Scientist: An isoleucine on a loop of human cadherin-11 has the starting nanobody's side chains gathered around it. These are the sequences.

Target cadherin domain: PQSVYQMSVSEAAVPGEEVGRVKAKDPDIGENGLVTYNIVDGDGMESFEITTDYETQEGVIKLKKPVDFETKRAYSLKVEAANVHIDPKFISNGPFKDTVTVKISVEDADEPPMF

Starting nanobody: QVQLQESGGGLVAAGGSLRLSCAASGNTEGVYEMGWYRQAPGKERELVASIIINGKTNYADSVKGRFTISRDNAKNTVYLAMASLKPEDTAVYYCAALRILREPGPGNRDIPSYYWGQGTQVTVSS

Folding the sequences together gives this model.
Amino acid sequence: PQSVYQMSVSEAAVPGEEVGRVKAKDPDIGENGLVTYNIVDGDGMESFEITTDYETQEGVIKLKKPVDFETKRAYSLKVEAANVHIDPKFISNGPFKDTVTVKISVEDADEPPMF
Amino acid sequence: QVQLQESGGGLVAAGGSLRLSCAASGNTEGVYEMGWYRQAPGKERELVASIIINGKTNYADSVKGRFTISRDNAKNTVYLAMASLKPEDTAVYYCAALRILREPGPGNRDIPSYYWGQGTQVTVSS
Repeated sequence: PQSVYQMSVSEAAVPGEEVGRVKAKDPDIGENGLVTYNIVDGDGMESFEITTDYETQEGVIKLKKPVDFETKRAYSLKVEAANVHIDPKFISNGPFKDTVTVKISVEDADEPPMF
Repeated sequence: QVQLQESGGGLVAAGGSLRLSCAASGNTEGVYEMGWYRQAPGKERELVASIIINGKTNYADSVKGRFTISRDNAKNTVYLAMASLKPEDTAVYYCAALRILREPGPGNRDIPSYYWGQGTQVTVSS
């Protein structure tokens, strides 16, 4: 777990390719069960998406649309982790949230990753 | 369409022990959290203990050190070992499950579904 993540993606990467994983760390959040992840801000919301791996409790960042080194070389995402509870009605303290920043650099492709 | 079947409740003297079990059947793929809640007469239903697929547990403060939740993923069954029971533990105990269904599409399209058993009575006599 980190407060800021550094990741990279090749401009040759195809949509659906995993870019990296995040795991929010907050002393209060890990005590309350499952966590789900969402991208809530940043200049990469059109280019990247996040899914939740409930078995590892990680957010999995994936490429949504092709990126181009010549057009834009870096992106910043704000990712929110929040608890998912069996029944929110029974939560006395309300859901816990944490945010992390993910910075993604675009790499100039020397060779396609598919070869 | 998850069905939850509780067993193991009953009458026990204060200081005694009980072990509850809850078996999940039906569409159990995607059941990532199971737990026990209880409701005493005149009170709201409250969390007792929960466990997620990776084994992490959560307990109400009132039962810490006395109750233990565990899960057998192969049998889709969760257990609640209750020790040092007190009259205030008297309640109907409900098994609950959280199933996450991932829909295709952009972004996080996870749809939670919640399932409850019919409950089992635990009565602790003074």

Colleague: That is the target's Ile86, numbering each chain sequentially, with no antibody scheme. Structures and binding changes here are all computed predictions, not laboratory measurements.

Scientist: Mutations are always in the binder. What about leucine in place of Tyr32, which rests on the target's Leu34 and Tyr54 from CDR1?

Colleague: Predicted binding is essentially unchanged, so the starting design remains the current lead. Leucine keeps both contacts, suggesting a ring is unnecessary. The binder's Asp110 loses its hydrogen bond to Tyr54 without evident cost.

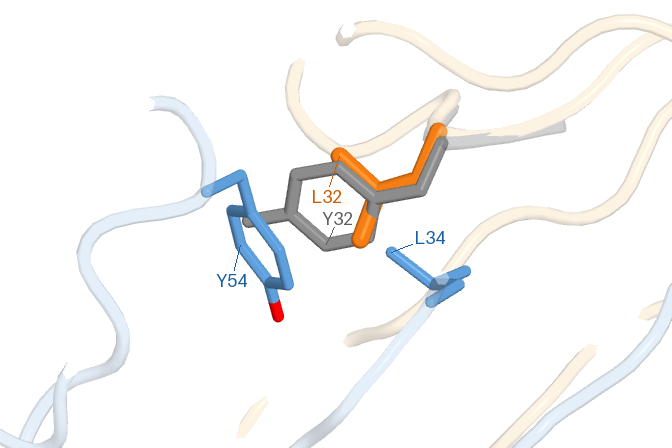
Leucine in place of Tyr32 beside Leu34 and Tyr54, with the old side chain gray, the new orange and target residues blue. The close-ups each come from a single predicted structure, whose polar contacts are dashed; the text goes by what most predictions agree on, which may be fewer bonds.

Scientist: In CDR3, Asn108 grazes the target's Asn38 and Ile50, while Asp110 bonds to Tyr54. Suppose we put arginine in place of Asn108 and leucine in place of Asp110?

Colleague: Predicted affinity decreases. No reliable pose emerges, so contacts cannot explain why.

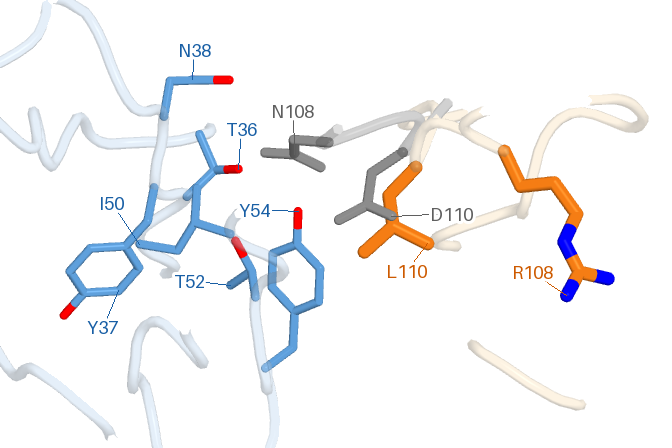
Arginine at 108 and leucine at 110, overlaid on the earlier pose near the target's Asn38, Ile50 and Tyr54.

Scientist: And proline in place of Ile100, leucine in place of Asp110 and isoleucine in place of Tyr114? Ile100 and Asp110 touch the target's Tyr54, and Tyr114 its Ile86.

Colleague: The modelled interaction gets weaker, again with an uncertain pose. Both designs share leucine at 110, but neither isolates it.

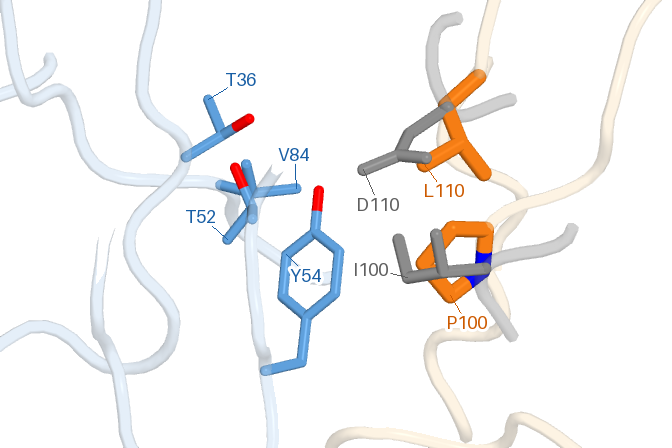
Proline at 100 and leucine at 110, overlaid on the earlier pose near the target's Thr36, Tyr54 and Val84.

Scientist: What about lysine in place of Tyr32, against the target's Leu34 and Tyr54?

Colleague: Predicted binding stays about level, and the current lead stands. Lysine touches both, probably through its hydrocarbon stem.

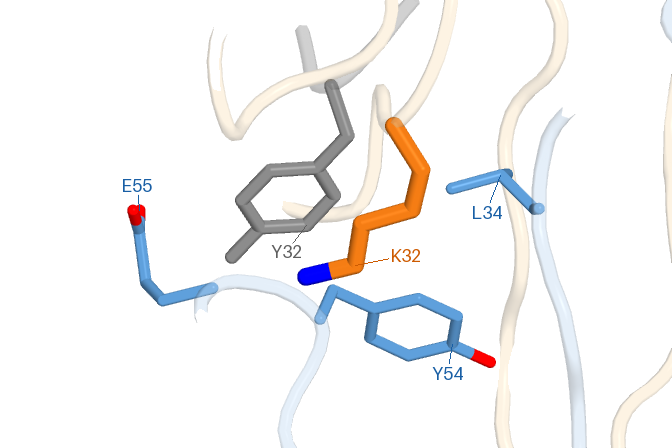
Lysine in place of Tyr32 near the target's Leu34, Tyr54 and Glu55.

Scientist: Take proline in place of both Tyr32 and Asp110, which each contact the target's Tyr54.

Colleague: Predicted affinity increases, making this the current lead. Pro32 still meets Leu34 and Tyr54, while Pro110 lies on the target's Thr36 and Asn38. The binder's Arg102 gains hydrogen bonds to Thr36 and the backbone of the target's Tyr37. Proline restricts backbone motion, so the pair may hold the loops in a suitable shape.

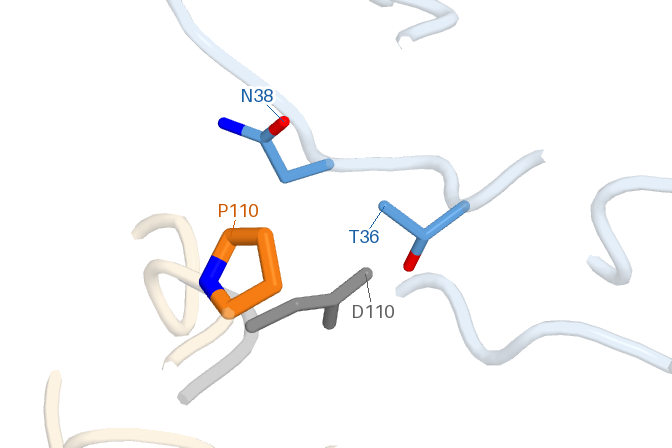
Proline in place of Asp110 beside the target's Thr36 and Asn38, with the old binder overlaid on the new pose.

Scientist: Glu33 in CDR1 and Ala96 in CDR3 both touch the target's Ile86, and Glu33 now hydrogen-bonds to its backbone. What about tyrosine in place of Glu33 and isoleucine in place of Ala96?

Colleague: That design is inferior by the score. Tyrosine keeps the packing without the bond, Ile96 hardly reaches Ile86, and the binder's Tyr37 also loses a bond to that backbone. Extra bulk may displace the target loop.

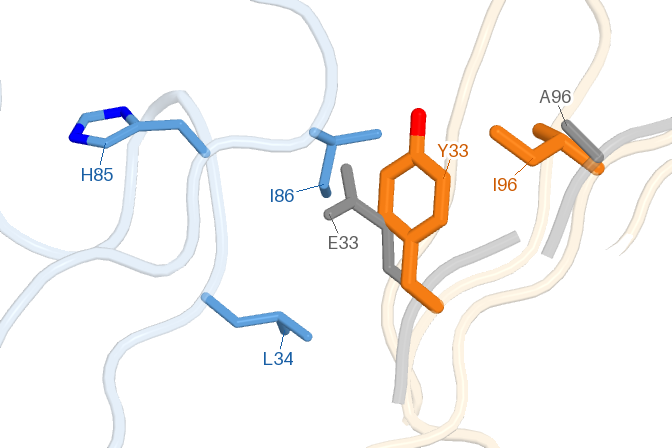
Tyrosine at 33 and isoleucine at 96 near the target's Leu34, His85 and Ile86.

Scientist: Consider tyrosine in place of Ile100, histidine in place of Arg102 and phenylalanine in place of Pro112. Ile100 touches the target's Tyr54 and Val84, Arg102 bonds to its Thr36, Tyr37 and Thr52, and Pro112 touches Val84.

Colleague: Predicted affinity decreases sharply. Phe112 meets Thr36 and Val84, but Tyr100 loses Val84 and His102 has no stable contact. Histidine may lack arginine's reach, though the rings could also crowd CDR3.

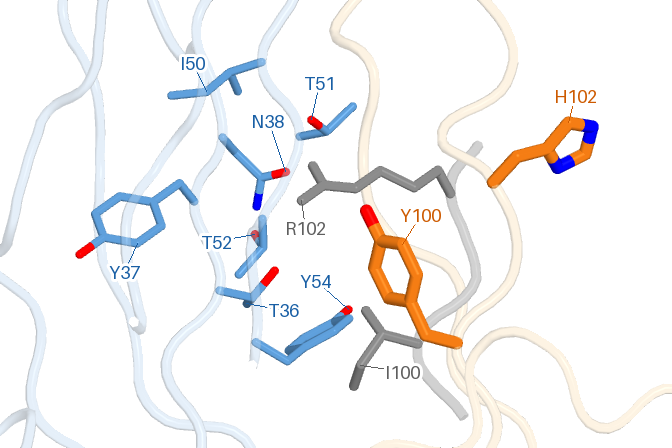
Tyrosine at 100 and histidine at 102 near the target's Thr36, Tyr37, Thr52 and Tyr54.

Scientist: How about leucine in place of Glu33, tyrosine in place of Lys56 and serine in place of Pro106? Glu33 bonds to the target's Ile86, Lys56 in CDR2 touches its Glu31, and Pro106 rests on its Met45 and Glu46.

Colleague: Predicted binding is reduced. Leu33 packs against Leu34 and Ile86 but cannot make the side-chain bond, Tyr56 only skims the target, and Ser106 loses its hold. Any of these losses might contribute.

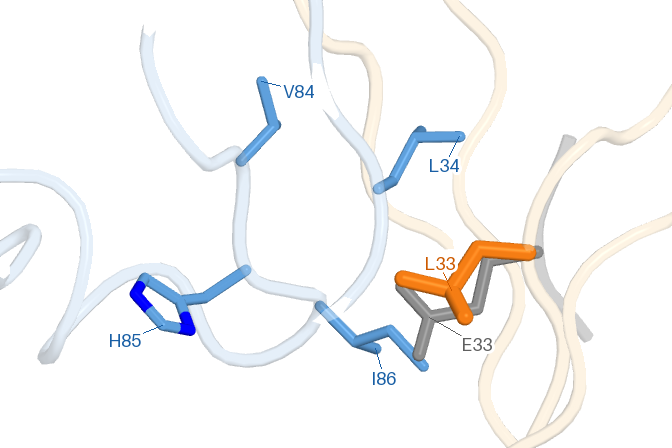
Leucine in place of Glu33 near the target's Leu34, His85 and Ile86.

Scientist: And leucine in place of Met34, which brushes the target's Ile86, with tryptophan in place of Ile100, which lies against Tyr54 and Val84?

Colleague: The modelled interaction gets much weaker, with no dependable pose. Position 100 may need isoleucine's compact, branched shape, but each replacement so far comes with other mutations.

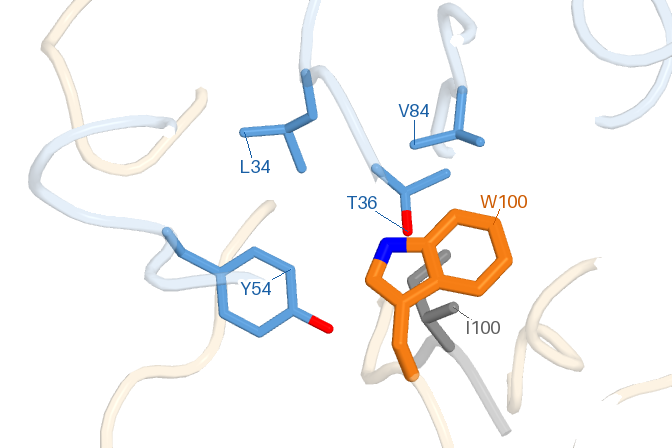
Tryptophan in place of Ile100 near the target's Tyr54 and Val84.

Scientist: Suppose we use leucine in place of Pro32, isoleucine in place of Glu33 and histidine in place of Tyr114. Pro32 touches the target's Leu34 and Tyr54, Glu33 bonds to Ile86, and Tyr114 bonds to the His85 backbone while covering Ile86 and Pro88.

Colleague: Predicted affinity decreases. Leu32 keeps its contacts, Ile33 packs without bonding, and His114 bonds to the Ile86 backbone but gives up the packing. That loop seems to favor packing and hydrogen bonds together.

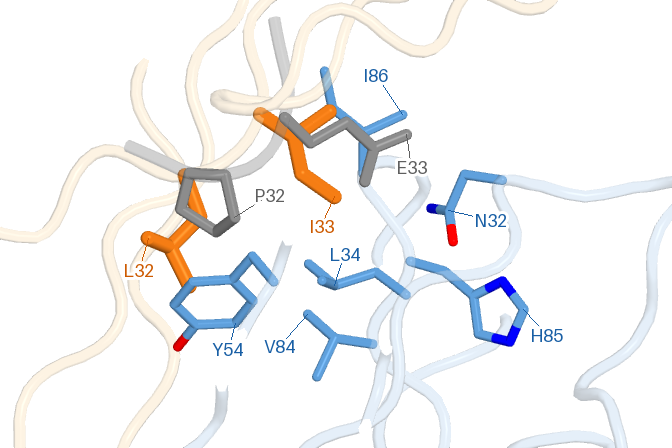
Leucine at 32 and isoleucine at 33 near the target's Leu34, Tyr54, His85 and Ile86.

Scientist: What about tyrosine in place of Glu33, alanine in place of Arg102 and serine in place of Tyr114? The old residues bond to the target's Ile86, Thr36 and His85, respectively.

Colleague: It is inferior by the score. Tyr33 only packs on Ile86, Ala102 has no lasting contact, and Ser114 shifts to the target's Ile91. New contacts elsewhere apparently cannot compensate for the lost bonds.

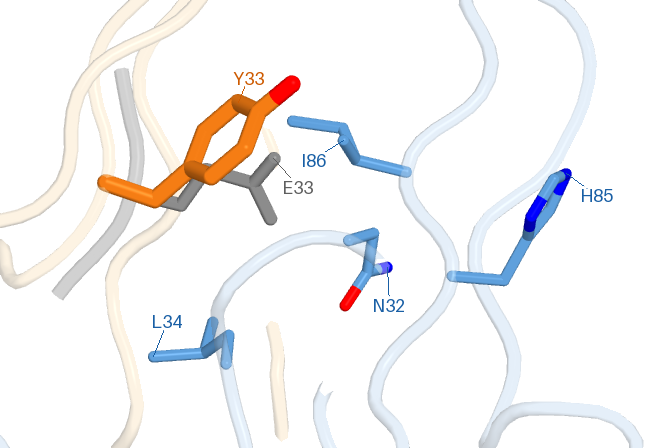
Tyrosine in place of Glu33 near the target's Leu34, His85 and Ile86.

Scientist: Take leucine in place of Pro32, glutamine in place of Arg99 and tyrosine in place of Pro110. The prolines touch the target's Leu34 and Tyr54, and Thr36 and Asn38, respectively. Arg99 has no regular partner.

Colleague: Predicted binding is reduced. Leu32 keeps its contacts and Gln99 finds none, while Tyr110 merely grazes Asn38. The binder's Arg102 loses its bond to Thr36, perhaps because the loops shift without their prolines.

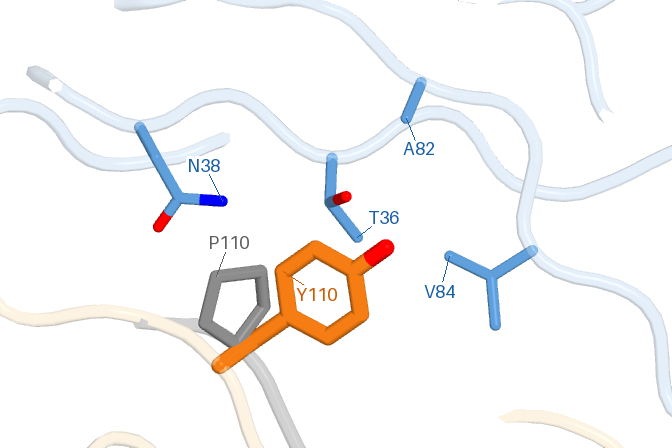
Tyrosine in place of Pro110 near the target's Thr36, Asn38 and Val84.

Scientist: In CDR2, Asn58 just brushes the target's His85. What does tryptophan in place of Asn58 do?

Colleague: The modelled interaction gets stronger, and this becomes the current lead. Tryptophan reaches the target's Phe90. As the only mutation it earns the credit, probably by burying its broad ring against another aromatic surface.

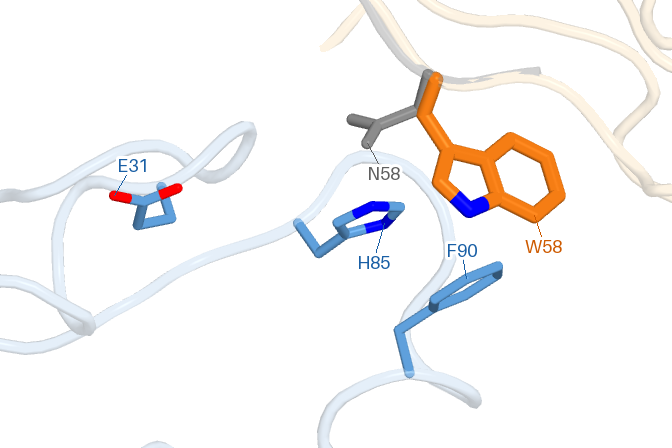
Tryptophan in place of Asn58 near the target's His85 and Phe90.

Scientist: And asparagine in place of Gly30, glutamine in place of Asn54 and aspartate in place of Glu103? Only Asn54, in CDR2, has a steady contact, with the target's Glu55.

Colleague: Predicted binding is improved, so the current lead takes all three. Gln54 keeps Glu55 and hydrogen-bonds to the target's Gln57 and Tyr54 backbone. Asn30 grazes Tyr54, and Asp103 stays free. Elsewhere, the binder's Glu33 bonds to the target's Asn32, and its Pro104 backbone to Lys64. Glutamine's longer reach is a plausible cause, though it is not isolated.

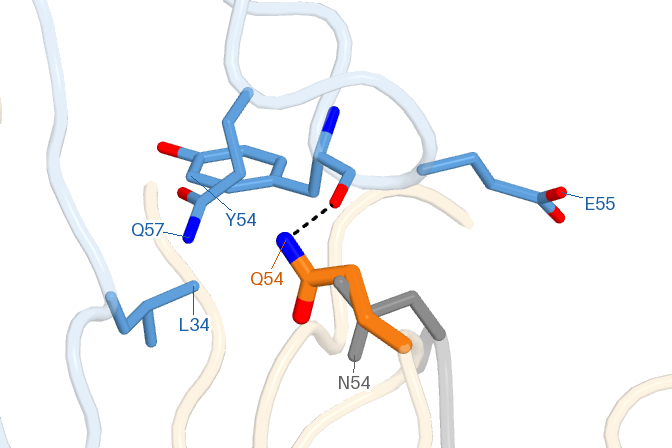
Glutamine in place of Asn54 near the target's Tyr54, Glu55 and Gln57.

Scientist: What about tyrosine in place of Pro32 alone, against the target's Leu34 and Tyr54?

Colleague: Predicted affinity decreases greatly. Tyrosine touches both, yet the bonds to the target's Asn32 and Lys64 disappear. Since tyrosine, leucine and lysine are interchangeable in the starting design, proline probably contributes through loop shape more than through packing.

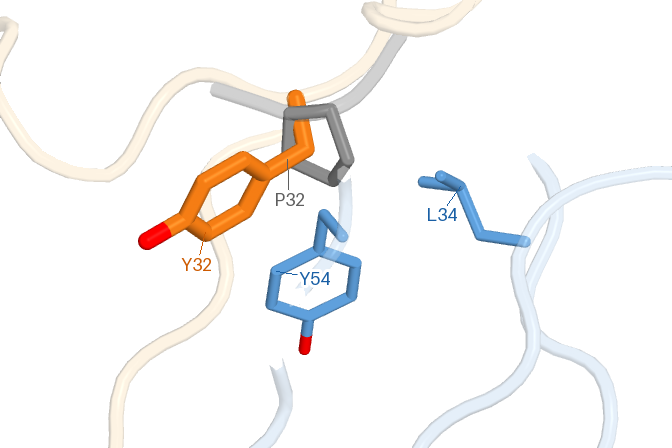
Tyrosine in place of Pro32 beside the target's Leu34 and Tyr54.

Scientist: Gly107 makes a backbone hydrogen bond with the target's Ile39, and Tyr114 covers Ile86 and Pro88. Suppose we put proline in place of Gly107 and phenylalanine in place of Tyr114?

Colleague: The modelled interaction gets weaker. Phe114 keeps only Ile86, Pro107 loses Ile39, and neighboring contacts with the target's Met45, Glu49 and Lys64 go too. Proline lacks a backbone NH and glycine's flexibility, so it may disrupt this turn.

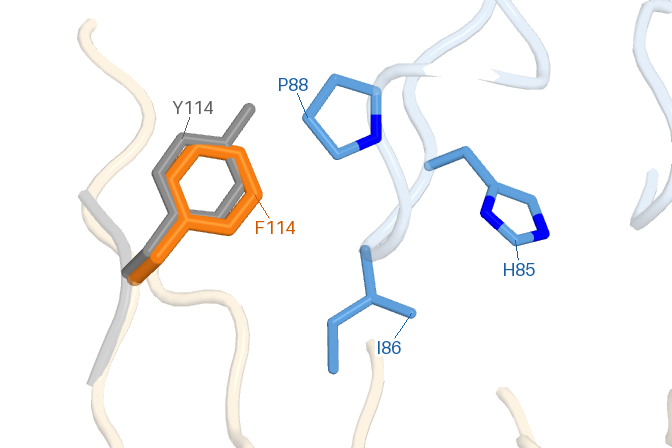
Phenylalanine in place of Tyr114 near the target's His85, Ile86 and Pro88.

Scientist: How about isoleucine in place of Leu98, serine in place of Gly107 and lysine in place of Asn108? Leu98 touches the target's His85 and Ile86, Gly107 bonds to Ile39, and Asn108 touches Glu49 and bonds to the Ile50 backbone.

Colleague: That is far inferior by the score. Ile98 keeps only Ile86, both hydrogen bonds vanish, and the binder's Pro106 leaves Met45 and Glu46. The CDR3 tip seems to lift away, bringing its Arg109 near the target's like-charged Lys97.

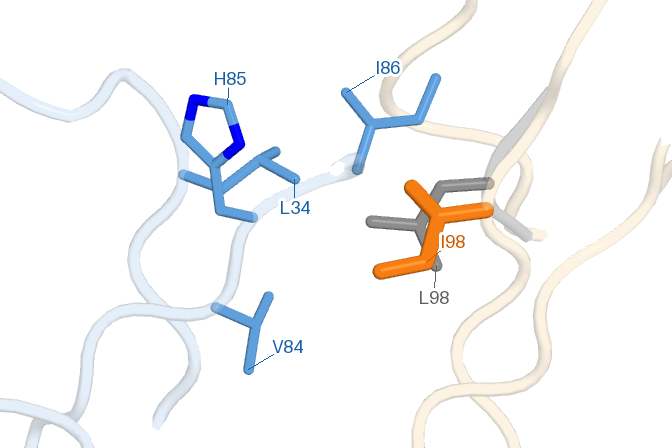
Isoleucine in place of Leu98 near the target's Val84, His85 and Ile86.

Scientist: And aspartate in place of Pro110, which lies on the target's Thr36 and Asn38?

Colleague: Predicted binding is reduced. Aspartate hydrogen-bonds to Thr36 and, through its backbone, to Asn38, but the CDR3 tip loses Met45, Glu46 and Lys64. Proline's role in positioning the loop seems to outweigh those local bonds.

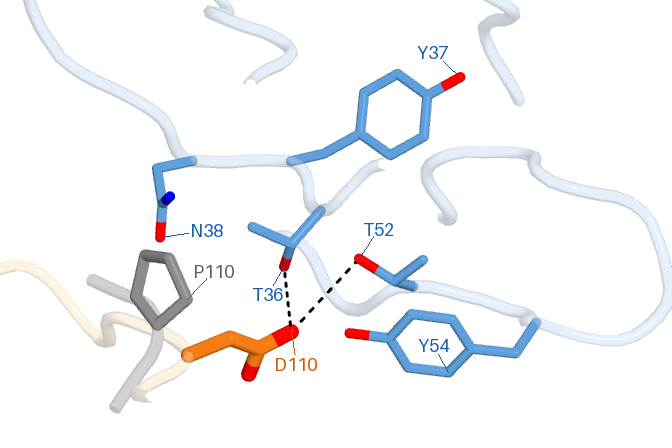
Aspartate in place of Pro110 near the target's Thr36 and Asn38.

Scientist: Which design is best overall?

Colleague: The current lead, carrying Asn30, Pro32, Gln54, Trp58, Asp103 and Pro110. Its predicted binding is greatly improved over the start, with a confidently modelled interface.

Final nanobody: QVQLQESGGGLVAAGGSLRLSCAASGNTENVPEMGWYRQAPGKERELVASIIIQGKTWYADSVKGRFTISRDNAKNTVYLAMASLKPEDTAVYYCAALRILRDPGPGNRPIPSYYWGQGTQVTVSS

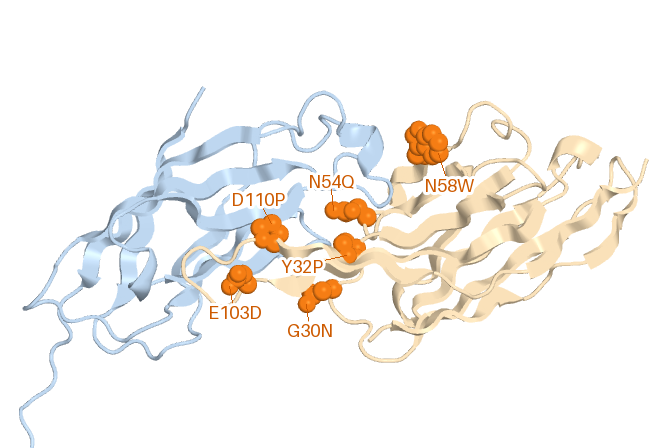
The final complex, with the target pale blue, the binder pale orange and side chains that differ from the start as orange spheres.

Scientist: So what does this target want from a binder?

Colleague: Around the target's Ile86, the predictions favor packing from the binder's Ala96, Leu98 and Tyr114, with Glu33 bonding to the backbone. The target's Phe90 suits a large aromatic at 58, and its Tyr54 and Val84 a compact hydrophobe at 100. Polar reach from Gln54 and Arg102 fits the target's Gln57 and backbone groups, while Pro106, Gly107 and Asn108 seat the CDR3 tip on its strands.

The clearest evidence, from single mutations, supports Trp58 and the prolines at 32 and 110. On evidence from combined mutations, the predictions favor avoiding bulky rings at 100, hydrophobic replacements for Glu33, shorter side chains at 102 and substitutions at Gly107.